Biochemist: The target is a transcriptional regulator, with this sequence: MRFEKRLGDRDAWSIGDGCSAGRVLDLLSTRTVFMVVRECFYGTTRFEDFVARIGASAPSVSRALKQLESAGVVTRTPYQEPGKRARDEYRLTEAGEDLLPVFLSLIRWGDTYLQDGHPPLAFVEADSGRPLSVRVTADPAPDPSSDDIEIRLHPAWRRD

The starting design is a 63-residue minibinder: MSASLDDFTPAEREMLRSAMRLYRRIKAAGDEEAAEEFKDLILYFEHNGFSEEEVLEAMEEYR

Where do they meet?

Structural biologist: On a target surface that includes helical F47, E48, V51, A58, P59, S62, R63 and K66, strand residues R76, R87, D88 and Y90, and loop residues R85 and A86. Every structure and binding change here is computed, with no measurement to confirm it.

Biochemist: The first step is A11G/E14I, in the binder's first helix. What happens?

Structural biologist: The predicted effect is strongly negative, and no reliable binding pose emerges. Binder A11 rests against target F47 and V51, while E14 hydrogen-bonds to the backbone of target A58. Glycine removes a packing group and isoleucine cannot make that bond, so either could contribute.

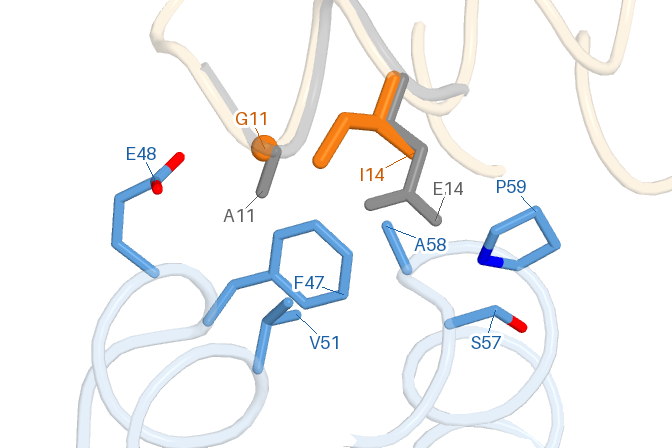
A11G/E14I on the incumbent's pose near target F47, V51 and A58, with old side chains gray, new ones orange and target residues blue. These views use one predicted model apiece and draw its polar contacts as dashes; the text goes by what most predictions agree on, which may be fewer bonds.

Biochemist: From the starting design again, what about E12K/E37Y/F50Y?

Structural biologist: A large negative predicted effect, with the pose uncertain. Binder E12, in the first helix, forms a salt bridge with target R87, which lysine would probably repel. But the step also alters loop residue F50, which lies against target R85, and second-helix E37, which has no stable contact.

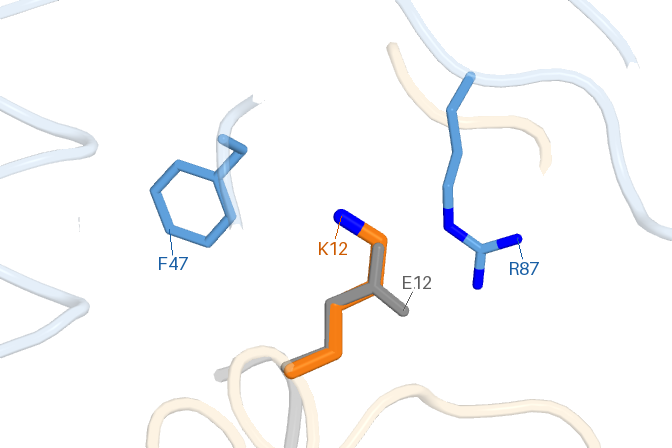
E12K on the incumbent's pose, with target F47 and R87.

Biochemist: And T9K/M15L/F50D?

Structural biologist: Strongly negative in the prediction, without a dependable pose. Binder loop residue T9 hydrogen-bonds to target E48, and first-helix M15 nestles among target F47, A58, P59 and S62. Both change along with F50, so the causes can't be separated.

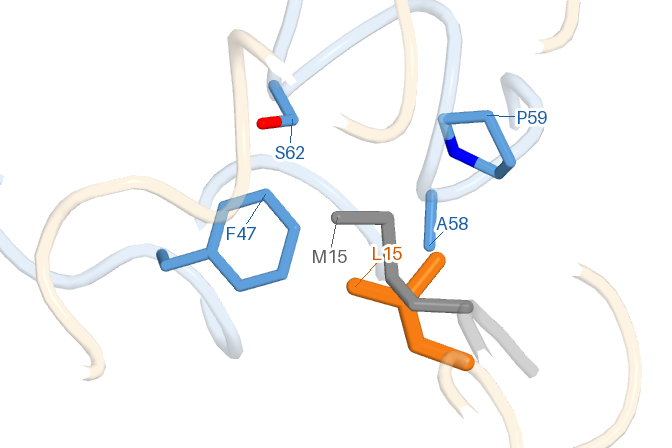
M15L on the incumbent's pose, among target F47, A58, P59 and S62.

Biochemist: What does A11R/F50E do?

Structural biologist: Its predicted effect is heavily negative, and the binder can't be placed confidently. Arginine may be a poor match for the nonpolar target F47 and V51, while glutamate removes the binder's ring beside target R85.

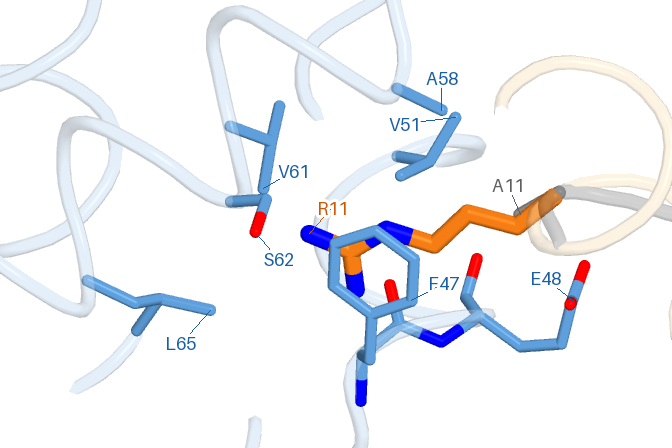
A11R on the incumbent's pose, near target F47, E48 and V51.

Biochemist: Next comes P10K/E14K/F50L.

Structural biologist: The predicted effect is sharply negative, leaving no trustworthy pose. Binder P10, in the first helix, only grazes target E48. Plausibly it matters more that lysine replaces E14's hydrogen-bond acceptor, or that leucine lacks F50's flat face.

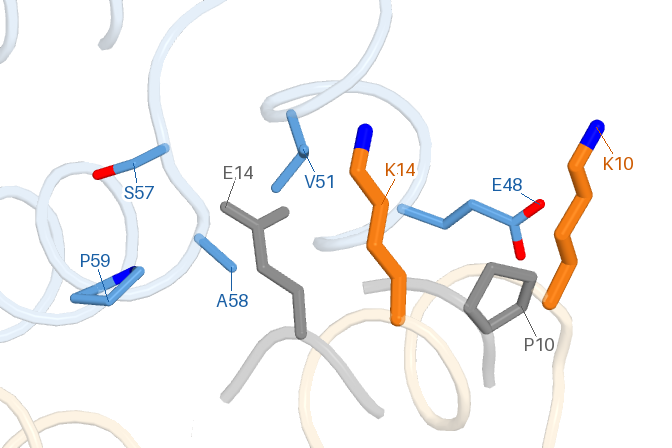
E14K and P10K, with target E48, V51, S57, A58 and P59.

Biochemist: How does E14Y/F50W fare?

Structural biologist: Its predicted effect is large and negative, with the pose unresolved. Binder position 50 stays aromatic but grows, and tyrosine may crowd target S57, A58 and P59, where E14 fits.

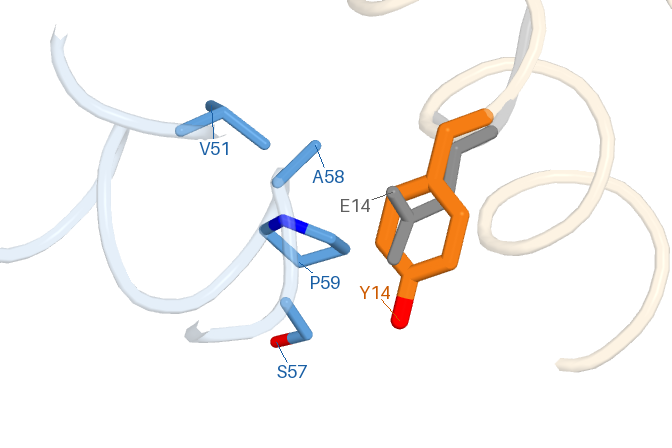
E14Y on the incumbent's pose, beside target S57, A58 and P59.

Biochemist: And H47W/F50D/E54Y?

Structural biologist: Strongly negative as predicted, with no settled pose. Binder H47, in the second helix, touches target R76, while F50 and third-helix E54 both engage target R85. Aspartate could in principle pair with that arginine, but the ring contact and E54's salt bridge go together.

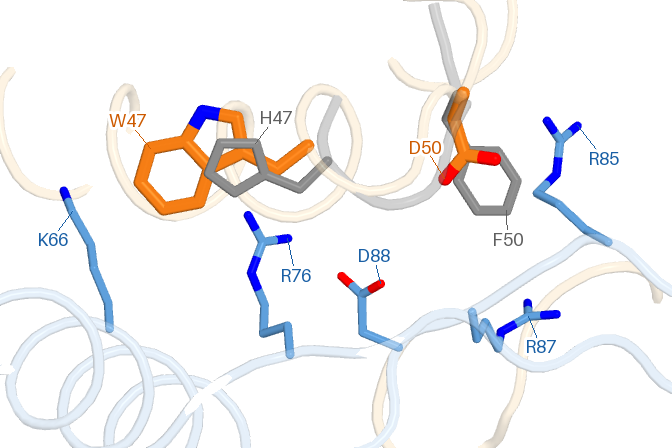
H47W and F50D on the incumbent's pose, with target R76, R85 and R87.

Biochemist: What about P10F/A11L/E14D?

Structural biologist: The predicted effect is very negative, and the pose is unreliable. Leucine seems chemically suited to target F47 and V51, but any benefit could be masked by the lost proline, or by aspartate falling short of target A58.

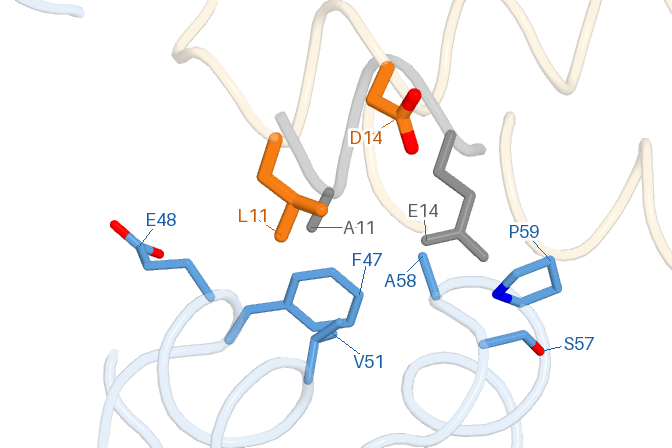
A11L and E14D, with target F47, V51, A58 and P59.

Biochemist: Then F8W/E37S/L41P?

Structural biologist: The predicted effect is negative, so the starting design remains the incumbent. The binder's loop residue 8 goes from brushing target R87 to brushing R85, and position 37 still has no stable partner. L41P loses contact with target P59 and puts proline inside the second helix, making it my main suspect.

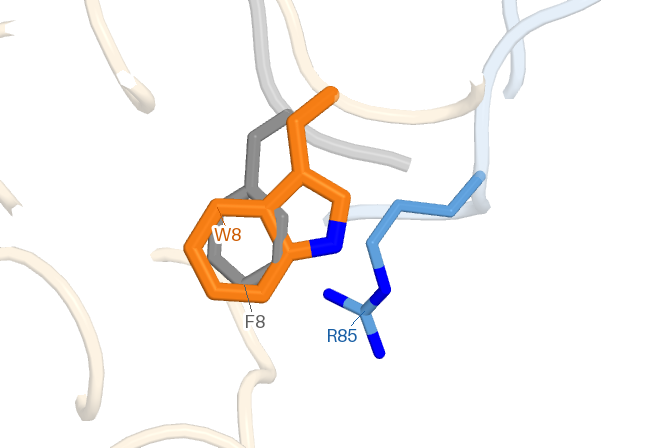
F8W beside target R85, with the old binder laid onto the new pose.

Biochemist: What comes of A11F/S18E/H47Q?

Structural biologist: The predicted effect is positive, and this becomes the incumbent. Binder F11 lies against target F47, E48 and V51, plausibly covering more nonpolar surface than alanine. Q47 keeps the contact with target R76, and first-helix position 18 loses its faint touch on target P59.

Elsewhere, binder E37 and D40 reach target P59, and D40's backbone bonds to target S62. Binder T9 and A11's hydrogen bonds to target E48 disappear, as do E14's contacts with target A58. The binder seems to resettle, and no substitution can claim sole credit.

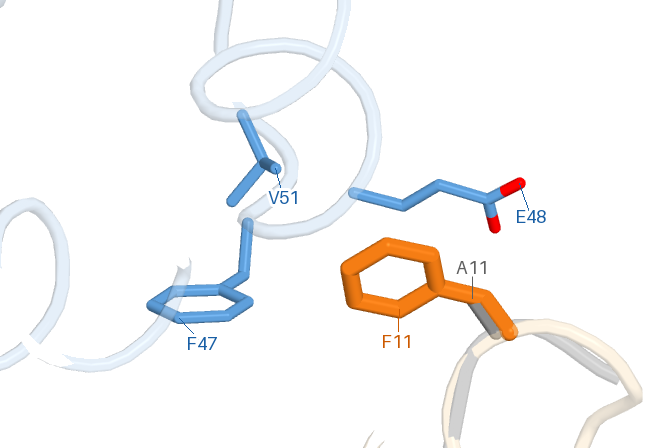
A11F with target F47, E48 and V51, the old binder laid onto the new pose.

Biochemist: From that incumbent, what does L41M/Y44F/G49Y do?

Structural biologist: It has a large negative predicted effect. In the binder's second helix, M41 keeps target P59 but loses A58, while F44 still meets target F47. Loop residue Y49 adds contacts with target A86, R87 and D88, yet binder N48 loses its hold on target R87 and the D88 backbone. Tyrosine may displace its neighbor.

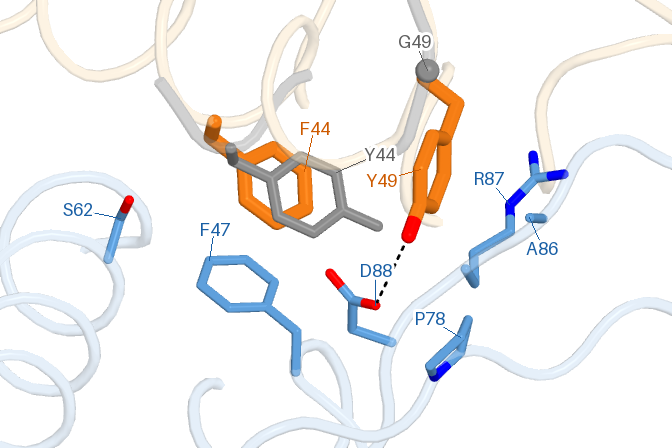
G49Y and Y44F, with target F47, A86, R87 and D88.

Biochemist: And D6M/E12H/D40N?

Structural biologist: The predicted effect is strongly negative, with no convincing pose. Binder loop residue D6 only skims target K84, but E12 and D40 form salt bridges with target R87 and R63. Removing those charges together may be too costly.

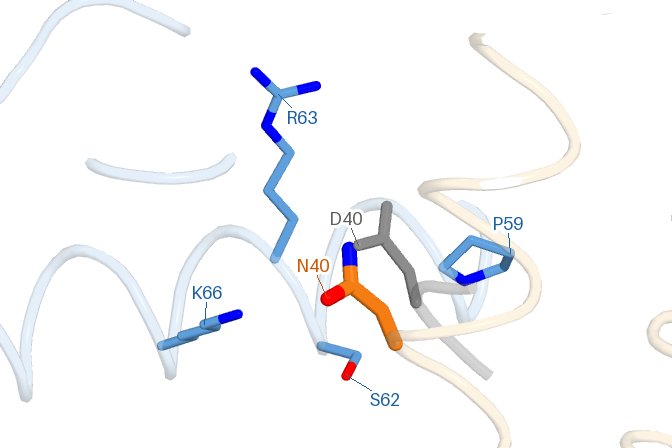
D40N, with target P59, S62, R63 and K66.

Biochemist: What about M15L/E37D?

Structural biologist: A positive predicted effect makes this the incumbent. Binder D37 keeps target P59 and gains a salt bridge with target R63, while binder Q47 adds a hydrogen bond to target Y90. L15 has only slight contact with target F47 and A58, less than methionine, so I suspect aspartate supplies the gain.

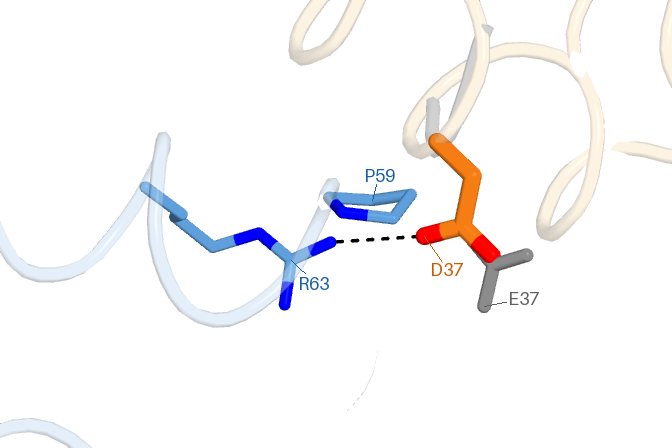
E37D, with target P59 and R63.

Biochemist: How does D6F/E12A/D37E compare?

Structural biologist: Its predicted effect is steeply negative, and the pose becomes uncertain. Binder D6's backbone bonds to target K84 in the incumbent. E37 belongs to earlier designs that do hold a pose, so suspicion falls more on D6F or on losing E12's bridge to target R87.

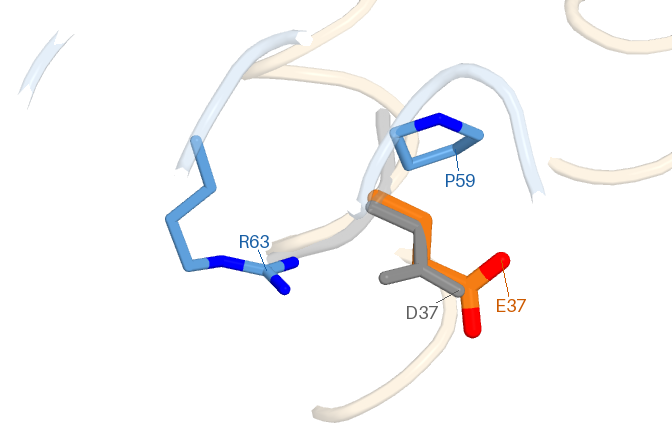
D37E, with target P59 and R63.

Biochemist: And D7M/L43V/N48Y?

Structural biologist: Strongly negative, by prediction. Binder loop residue 7 loses its salt bridge with target R85 and its backbone bond to target R87. In the second helix, V43 hardly reaches target K66, which leucine leans on, and Y48 lacks asparagine's bond to the target D88 backbone. Tyrosine's packing against target R87 and D88 apparently can't compensate.

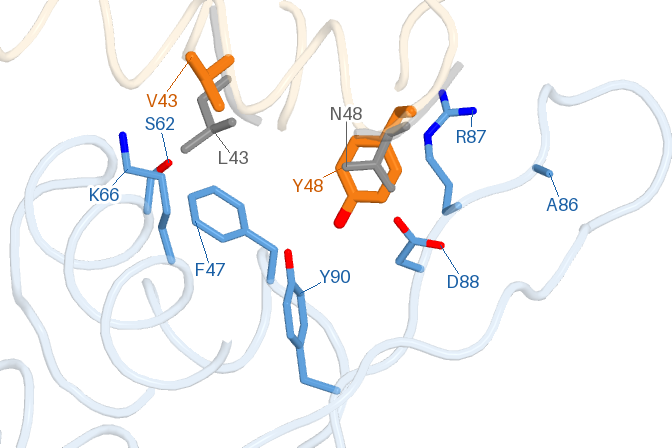
N48Y and L43V, with target K66, R87 and D88.

Biochemist: What happens with L15M/D40A/L43D?

Structural biologist: The predicted effect is positive, giving a new incumbent. Binder M15 restores packing against target F47 and A58, and D43 replaces leucine's contact with a salt bridge to target K66. A40 gives up the bridge to target R63 but keeps its packing and its backbone bond to target S62. The backbones of binder E36 and Q47 gain bonds to target R63 and R76, respectively, although binder K39 now sits near the like-charged target K66. Individual contributions remain unresolved.

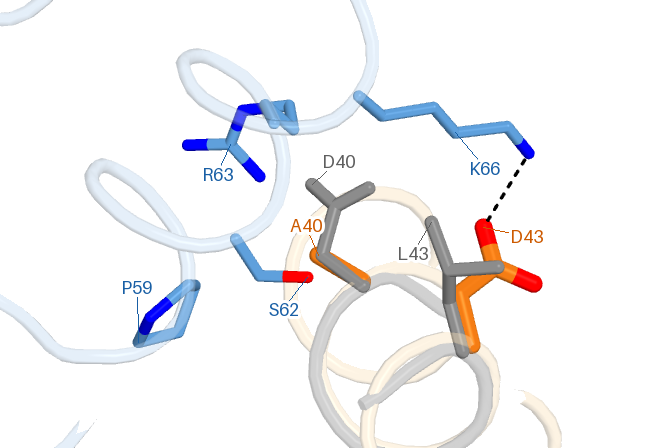
D40A and L43D, with target P59, S62, R63 and K66.

Biochemist: Which design is best overall?

Structural biologist: That last incumbent, carrying A11F/S18E/E37D/D40A/L43D/H47Q. It is predicted to bind far better than the start, with a confidently modelled interface: MSASLDDFTPFEREMLREAMRLYRRIKAAGDEEAAEDFKALIDYFEQNGFSEEEVLEAMEEYR

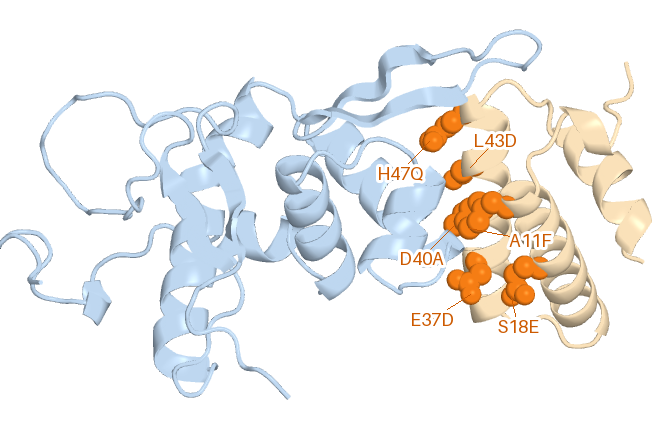
The whole final complex, target pale blue and binder pale orange, with side chains that differ from the start as orange spheres.

Biochemist: So what does this target want from a binder?

Structural biologist: The predictions favor nonpolar packing flanked by acids. Binder F11, M15, L41 and Y44 cover the patch formed by target F47, V51, A58 and P59, and a small A40 suffices beside target P59 and R63. Among the binder's acids, D7 and E54 pair with target R85, E12 with target R87, D37 with target R63, and D43 with target K66. Polar Q47 and N48 hydrogen-bond to the target's strands, while G49 and F50 sit against target R85.

They argue against replacing binder E12, E14 or F50, putting proline in the second helix, or adding bulk at 48 and 49. Every step making such a change has a negative predicted effect, but each includes other substitutions, so these cautions remain inferences.